# Antibody mutations against a DUF2218 domain-containing protein

The target is a DUF2218 domain-containing protein from Marinagarivorans algicola.

Target sequence: MMNYQKINQATAYVSSEKSGFLMAKLSRHFSHKIDVQYTEKATVMTFSIGVCKIFIEKNLLRIECASPSVDELKELMDVIKSHFDRFASKEGVTVTWS

Starting Fv, numbered sequentially along each chain: VH: EVQLQQSGPELVKPGASVKMSCKASGYISENDYIHWVKQKPGQGLEWIGYIQLYTGDTKYNEKFKGKATLTSDKSSSTAYMELSSLTSEDSAVYYCARLWFTYYWGQGTLVTVSA VL: DIVMTQSPATLSVTPGDRVSLSCRASQSIDIDLHWYRQKSHESPRLLIKYISSLMSGIPSRFSGSGSGSDFTLSINSVEPEDVGVYYCQNDYKVPITFGSGTKLEIK

Modelled complex:
Amino acid sequence: MMNYQKINQATAYVSSEKSGFLMAKLSRHFSHKIDVQYTEKATVMTFSIGVCKIFIEKNLLRIECASPSVDELKELMDVIKSHFDRFASKEGVTVTWS
Amino acid sequence: EVQLQQSGPELVKPGASVKMSCKASGYISENDYIHWVKQKPGQGLEWIGYIQLYTGDTKYNEKFKGKATLTSDKSSSTAYMELSSLTSEDSAVYYCARLWFTYYWGQGTLVTVSA
Amino acid sequence: DIVMTQSPATLSVTPGDRVSLSCRASQSIDIDLHWYRQKSHESPRLLIKYISSLMSGIPSRFSGSGSGSDFTLSINSVEPEDVGVYYCQNDYKVPITFGSGTKLEIK
Repeated sequence: MMNYQKINQATAYVSSEKSGFLMAKLSRHFSHKIDVQYTEKATVMTFSIGVCKIFIEKNLLRIECASPSVDELKELMDVIKSHFDRFASKEGVTVTWS
Repeated sequence: EVQLQQSGPELVKPGASVKMSCKASGYISENDYIHWVKQKPGQGLEWIGYIQLYTGDTKYNEKFKGKATLTSDKSSSTAYMELSSLTSEDSAVYYCARLWFTYYWGQGTLVTVSA
Repeated sequence: DIVMTQSPATLSVTPGDRVSLSCRASQSIDIDLHWYRQKSHESPRLLIKYISSLMSGIPSRFSGSGSGSDFTLSINSVEPEDVGVYYCQNDYKVPITFGSGTKLEIK
């Protein structure tokens, strides 16, 4: 029985006045490489190494990553953080995993 | 750990076809893609296209449409590339690779087209 | 297609030298720029992903920088084992394209 969902997860919270723009830019960036299910308030990005979900409530982004293994989770977290931090560099906000 | 094992070298005549394989060992996600890359001796790298192992969906570099045909067998985790109407310009090492998010390369298949 | 232009074509150096390899994309590719090294008779090996993220097992003397369309791979003290051909690669969109390569050699 698979058990990877409970122990191979990570979450981050980011506050930004441009939360909608940042989520949209991140989603569009990956859409040619992966399946992206996008709405104004949420996106589900299905990578070969795991799934990243982002939810918006006002100016708060909740970013959730889940992967089948610890190593794949580390890679997915790195992919998401490196892209997000670069896209948000002018605002000075970054992803910090809890 | 995932590895990509490619079929051995091929010596073929002009006008013939050749089919090579790329077998993935270890975990392969249903969302995974196998890319193919050509490298002529002493030259750079050219992307040929990809195949999604689960669905069989393909995308080709326009330069290789009609030259390369990508297929897969998901039950054996194997991708295939067939090169048709071979000429000396097709002599190269052909790599299969996972280029998105995982970055693993096969060892390459040498194809030599000789009269 | 996005054209990746690398310079110089060949770089002859002495061990201990600091070197910089240039890669320019014909349009912005955001952060989707990766650096590989290929040694003779080997498959390319990923050194740096997404401009500046060093792969596990790659020495810290390697670093990457840049943004948008102009990128640099730096080696702050070249070692003899660093010889090979270095390629930049974009995967911002298909077709995926590679630079023509920079050959690093020890003189």

All structures and outcomes here are computed predictions, untested by experiment.

## Round 1: heavy-chain N31V + light-chain D32E + Y92L

Heavy-chain Asn31 grazes target Thr46, Phe47 and Ser48. Light-chain Asp32 hydrogen-bonds to target His29 and His83 and salt-bridges Lys33, while light-chain Tyr92 rests on target His29.

Compared with the starting design, these mutations produce tighter predicted binding and become the baseline. Val31 packs on target Ser48, and Glu32 keeps the polar contacts while also packing on His83, plausibly through its extra reach. Leu92 gives up the His29 contact, and light-chain Asp30 and Ser52 lose contacts with target Phe87 and Arg86.

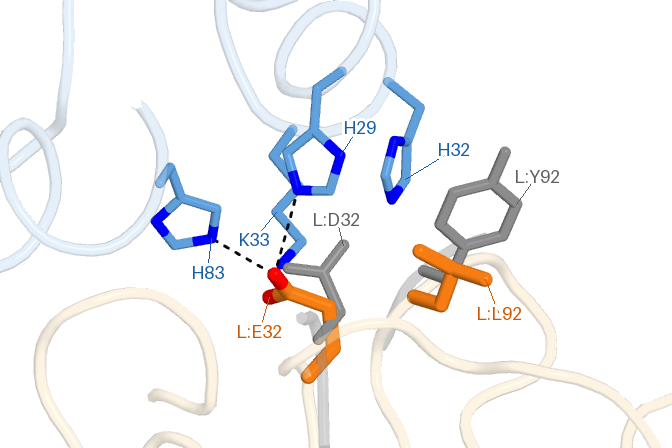
Light-chain D32E + Y92L beside target His29, His32, Lys33 and His83, with old side chains gray, new ones orange and target residues blue. The close-ups each come from a single predicted structure, whose polar contacts are dashed; the description keeps to bonds found in a majority of the models.

## Round 2: heavy-chain Y27F + I28V + light-chain D91L

Neither heavy-chain residue steadily touches the target. Light-chain Asp91 holds target Lys33 through a salt bridge and a backbone hydrogen bond.

The model suggests this set diminishes binding, so it is dropped. Phe27 and Val28 still make no steady contact. Leu91 keeps the hydrogen bond but cannot pair with a charge, the likeliest cost.

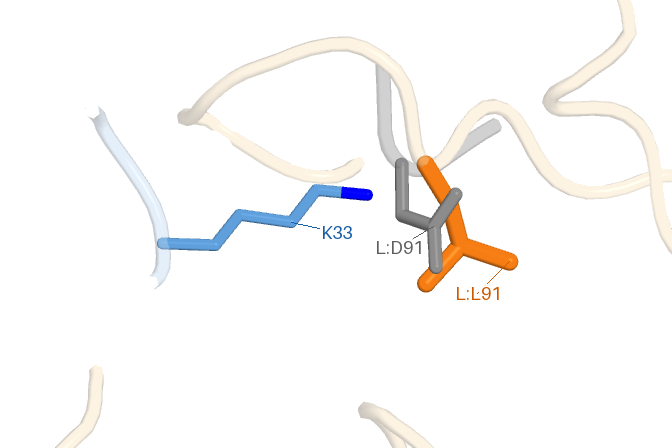
Light-chain D91L beside target Lys33.

## Round 3: heavy-chain S29Y + F101H + light-chain I31Y

Heavy-chain Ser29 touches target Ser48, and heavy-chain Phe101 nestles among target Phe30, Lys33, Ile34, Phe47, Ile49 and Val79. Light-chain Ile31 lies against target Ser82, His83 and Arg86.

Against the baseline, the variant likely loses heavily on binding, and no reliable pose emerges. Polar histidine probably suits that greasy pocket poorly, though either bulky tyrosine could also be responsible.

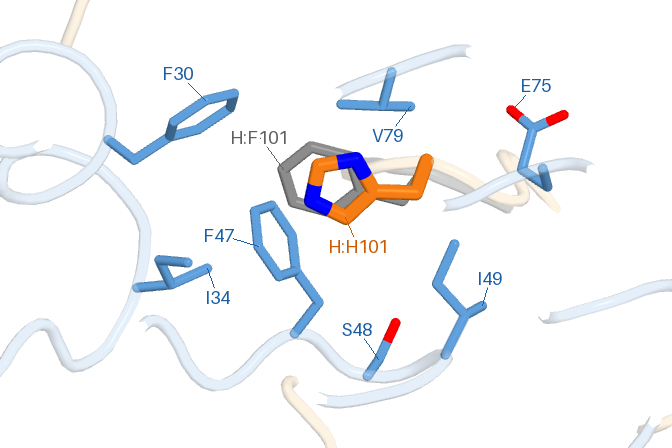
Heavy-chain F101H among target Phe30, Ile34, Phe47, Ser48, Ile49, Glu75 and Val79.

## Round 4: heavy-chain Y33L + light-chain I31M + Y50K

Heavy-chain Tyr33 brushes target Lys33. Light-chain Ile31 and Tyr50 cover the target helix bearing Val79, Ser82, His83 and Arg86.

With these mutations, the antibody likely ranks far below the baseline as a binder. The model cannot place it with confidence. Swapping a ring and a branched side chain for flexible ones, one of them charged, may undo the packing on that helix.

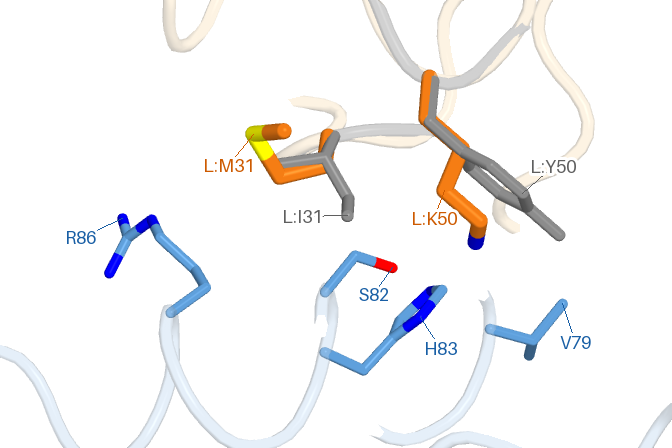
Light-chain I31M + Y50K, overlaid on the earlier design's pose, near target Val79, Ser82, His83 and Arg86.

## Round 5: light-chain D30Y + I31T + Y50S

Light-chain Asp30 only skims target Arg86 and Phe87, while Ile31 and Tyr50 pack on the same target helix.

Incorporating these mutations is expected to reduce affinity sharply, and the pose is again uncertain. Threonine and serine are smaller and more polar than the residues they replace, so lost hydrophobic cover is a plausible cause.

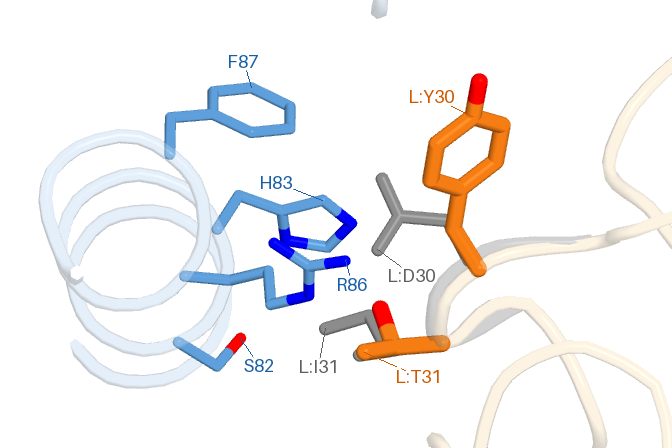
Light-chain D30Y + I31T, superposed on the earlier design's pose, near target Ser82, His83, Arg86 and Phe87.

## Round 6: heavy-chain V31Y + Q52K

Heavy-chain Val31 packs on target Ser48, and Gln52 has no steady partner.

The pair produces tighter predicted binding than the baseline and replaces it. Tyr31 lies on target Thr46, and Lys52 forms a salt bridge with target Asp35. Both extend the interface onto the target's strands, and either could account for the gain.

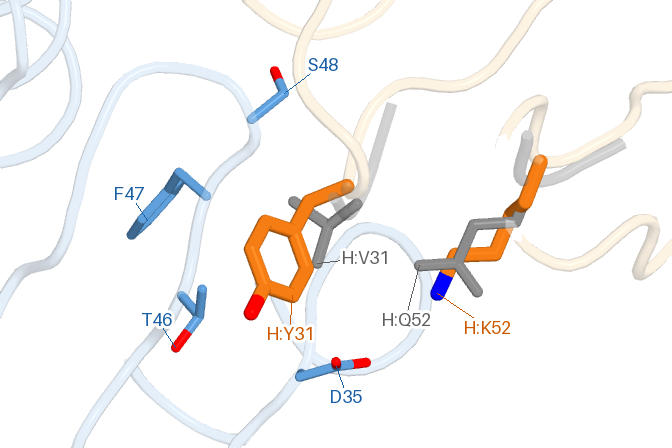
Heavy-chain V31Y + Q52K near target Asp35, Thr46, Phe47 and Ser48.

## Round 7: heavy-chain W100Y + light-chain E32D + Y50H

Heavy-chain Trp100 packs on target His32 and Lys33. Alongside its polar bonds, light-chain Glu32 packs on target His29 and His83, and light-chain Tyr50 covers target Val79 and His83.

According to the model, this combination likely diminishes binding. Tyr100 loses target His32, Asp32 keeps only its polar bonds, and His50 no longer reaches Val79. Heavy-chain Asp32 also leaves target Ser48. Each replacement is smaller, so thinner packing probably explains the loss.

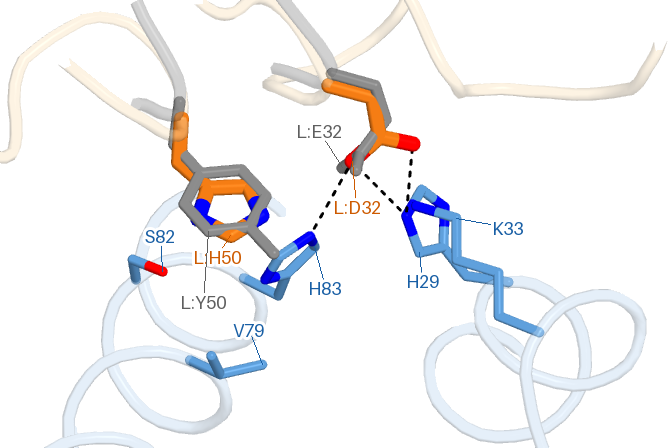
Light-chain E32D + Y50H near target His29, Lys33, Val79, Ser82 and His83.

## Round 8: heavy-chain Y50N + light-chain L92Y

Heavy-chain Tyr50 makes no steady contact, and light-chain Leu92 has only a backbone hydrogen bond to target His32.

Against the baseline, the pair likely wins on binding and is carried forward. The restored Tyr92 packs on target His29, although the hydrogen bond drops out, as does heavy-chain Tyr33's packing on target Lys33. Ring-to-ring contact may help, but Asn50, still without a steady partner, could act indirectly.

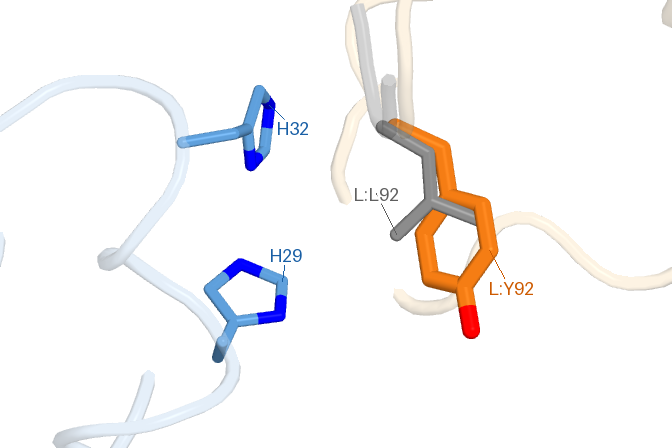
Light-chain L92Y beside target His29 and His32.

## Round 9: heavy-chain Y31K + light-chain I31V

Heavy-chain Tyr31 now spans target Asp35, Thr46 and Ser48. Light-chain Ile31 touches target Ser82, His83 and Arg86.

With these mutations, the antibody likely ranks below the baseline as a binder. Lys31 salt-bridges target Asp35 and keeps Thr46 and Ser48, and heavy-chain Tyr103 gains packing on target Glu75. The shorter Val31, however, retains only target His83, which may outweigh those gains.

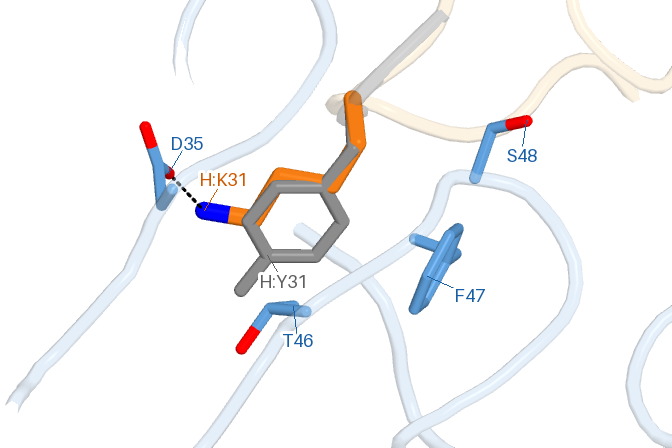
Heavy-chain Y31K near target Asp35, Thr46, Phe47 and Ser48.

## Round 10: heavy-chain S29T + Y31S + W100D + light-chain I31E

Heavy-chain Ser29 hydrogen-bonds to the backbone of target Ser48. Heavy-chain Tyr31 covers the target's strands, heavy-chain Trp100 its His32 and Lys33, and light-chain Ile31 its helix around His83.

Incorporating all four is predicted to reduce affinity greatly, leaving no dependable pose. Three packing side chains turn small or charged at once, probably stripping too much contact surface.

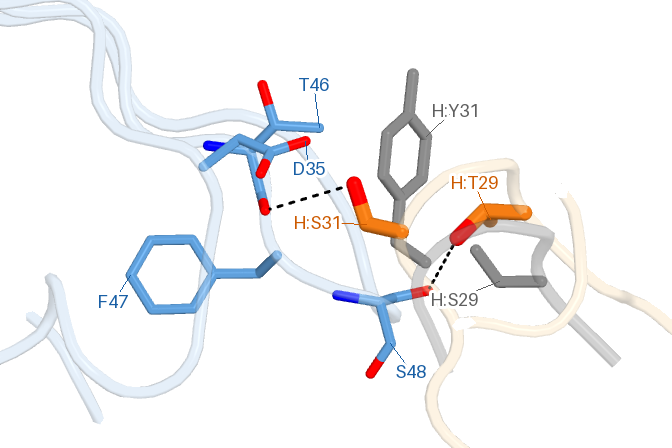
Heavy-chain Y31S + S29T near target Asp35, Thr46, Phe47 and Ser48.

## Round 11: heavy-chain S29F + Y103I

Heavy-chain Ser29 hydrogen-bonds to and packs on target Ser48, and Tyr103 hydrogen-bonds to target Glu75.

Relative to the baseline, the pair produces much looser predicted binding. Neither new residue holds a steady contact. Both lack a hydroxyl, so the two lost hydrogen bonds are a reasonable explanation.

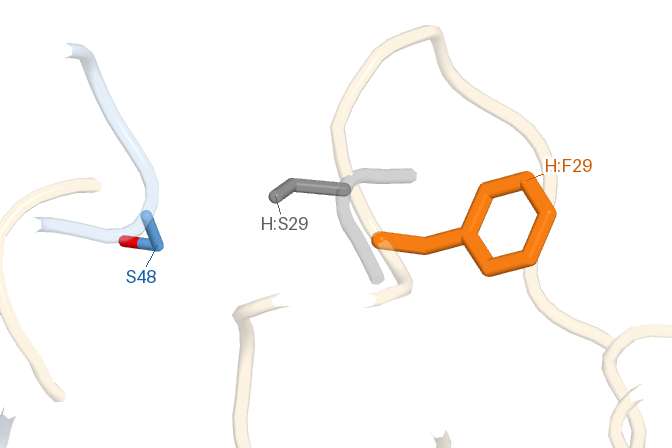
Heavy-chain S29F beside target Ser48.

## Round 12: heavy-chain W100D + Y103W

Heavy-chain Trp100 rests on target His32 and Lys33, while Tyr103 bonds to target Glu75.

The model indicates that these mutations greatly diminish binding. Asp100 salt-bridges target Lys33 but loses the packing, and Trp103 only grazes Glu75. Light-chain Ile31, Glu32 and Asp91 each shed a contact too. With two light-chain acids already on that lysine, a third may be worth less than a ring.

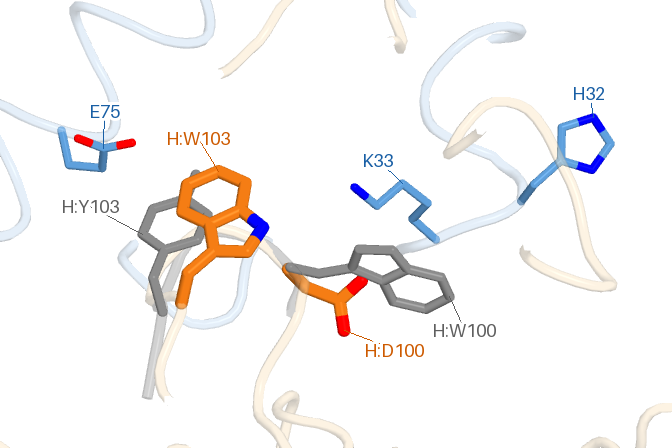
Heavy-chain W100D + Y103W near target His32, Lys33 and Glu75.

## Round 13: heavy-chain Y31S + light-chain D91E

Heavy-chain Tyr31 packs on target Asp35, Thr46 and Ser48, and light-chain Asp91 pairs with target Lys33.

Against the baseline, this variant likely loses on binding. Glu91 keeps the salt bridge and adds packing on target Lys33, but Ser31 hardly reaches the strands, and heavy-chain Tyr103 loses its bond to target Glu75. The missing ring looks the likelier cause.

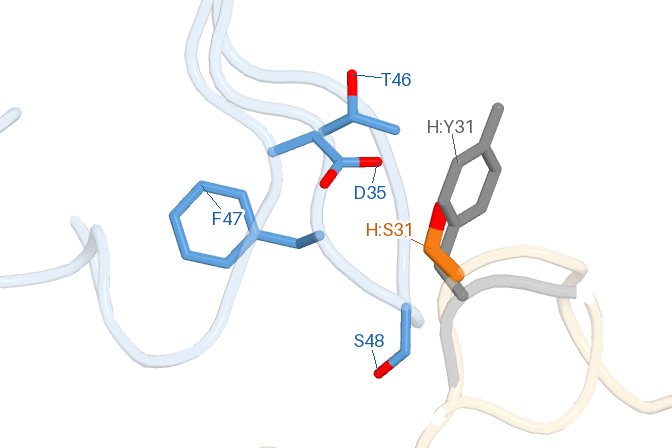
Heavy-chain Y31S near target Asp35, Thr46, Phe47 and Ser48.

## Round 14: light-chain K49D + D91N

Light-chain Lys49, a framework residue, salt-bridges target Glu75, and Asp91 does the same with target Lys33.

With both mutations, the antibody likely ranks far below the baseline as a binder, and its placement is unresolved. Neither salt bridge can survive this chemistry, and Asp49 would presumably repel target Glu75.

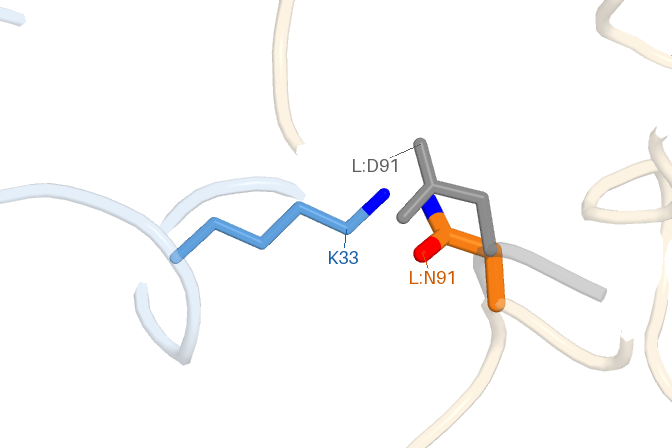
Light-chain D91N beside target Lys33.

## Round 15: heavy-chain K52Y + W100F + light-chain I51V + M55V

Heavy-chain Lys52 pairs with target Asp35, and Trp100 packs on target His32 and Lys33. Neither light-chain residue has a steady contact.

Incorporating this set is predicted to boost affinity, and it becomes the baseline. Tyr52 packs on target Asp35, Phe100 keeps both partners, and the valines have none. Heavy-chain Tyr33 and light-chain Asp91 gain packing on target Lys33, and Asp91's backbone bond shifts to target His32. Heavy-chain Tyr103 loses target Glu75, and light-chain Ile31 loses target Ser82. The compact phenyl ring may let neighbors close around the lysine, though no mutation is tested alone.

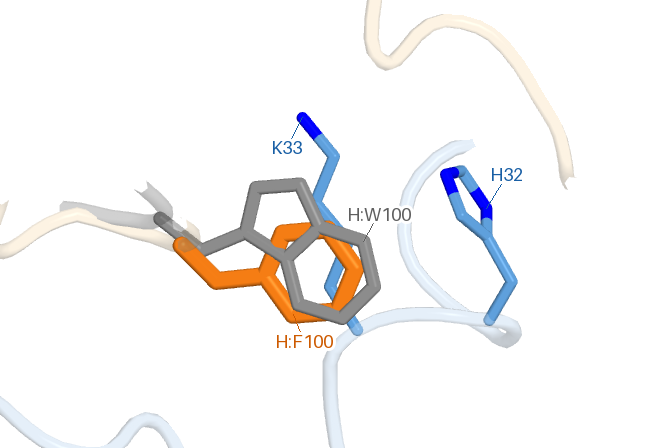
Heavy-chain W100F beside target His32 and Lys33.

## Round 16: heavy-chain K59R + F100W + light-chain D91Y + K93G

Heavy-chain Lys59 and light-chain Lys93 graze target His32. Heavy-chain Phe100 packs on target His32 and Lys33, and light-chain Asp91 salt-bridges the latter.

Compared with the baseline, these mutations produce far looser predicted binding. Arg59 bonds to the target backbone at His32 and Lys33, and Gly93 stays marginal. Trp100 moves onto target Phe30, Ile34 and Phe47, while heavy-chain Phe101 loses Phe30, Lys33 and Ile34. Tyr91 touches target Lys33 without a salt bridge. Earlier baselines tolerate Trp100, so the lost charge pair or the combined bulk is the better explanation.

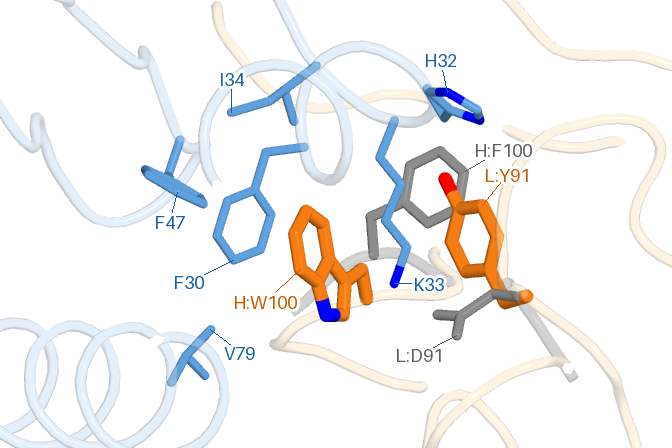
Heavy-chain F100W + light-chain D91Y among target Phe30, His32, Lys33, Ile34, Phe47 and Val79.

## The final design

The round 15 design is the best overall, predicted to bind far better than the start, with a confidently modelled interface. It carries heavy-chain N31Y + Y50N + Q52Y + W100F and light-chain D32E + I51V + M55V.

Final sequence: VH: EVQLQQSGPELVKPGASVKMSCKASGYISEYDYIHWVKQKPGQGLEWIGNIYLYTGDTKYNEKFKGKATLTSDKSSSTAYMELSSLTSEDSAVYYCARLFFTYYWGQGTLVTVSA VL: DIVMTQSPATLSVTPGDRVSLSCRASQSIDIELHWYRQKSHESPRLLIKYVSSLVSGIPSRFSGSGSGSDFTLSINSVEPEDVGVYYCQNDYKVPITFGSGTKLEIK

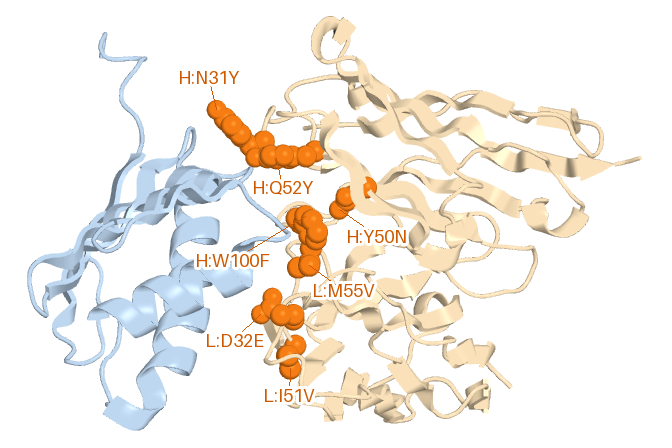
The whole final complex, with the target pale blue, the binder pale orange and side chains that differ from the start as orange spheres.

## What this target wants

Because mutations always come in groups, these preferences are inferred. The predictions favor heavy-chain Phe101 in the hydrophobic pocket of target Phe30, Ile34, Phe47, Ile49 and Val79. Around target Lys33, they favor acids at light-chain 32 and 91 (glutamate and aspartate, respectively) and an aromatic ring, preferably phenylalanine, at heavy-chain 100.

On the target's helices, they favor light-chain Ile31 and Tyr50 against His83 and its neighbors, Tyr92 against His29, and Lys49 opposite Glu75. Toward its strands, they favor tyrosines at heavy-chain 31 and 52, with a small serine at heavy-chain 29 bonding to target Ser48.

The predictions disfavor variants that remove the charge at light-chain 91, reverse it at light-chain 49, replace light-chain Ile31 or Tyr50, enlarge heavy-chain Ser29 or put histidine at heavy-chain 101. They also disfavor trading the rings at heavy-chain 31 and 100 for charged or small side chains, even when a new salt bridge forms.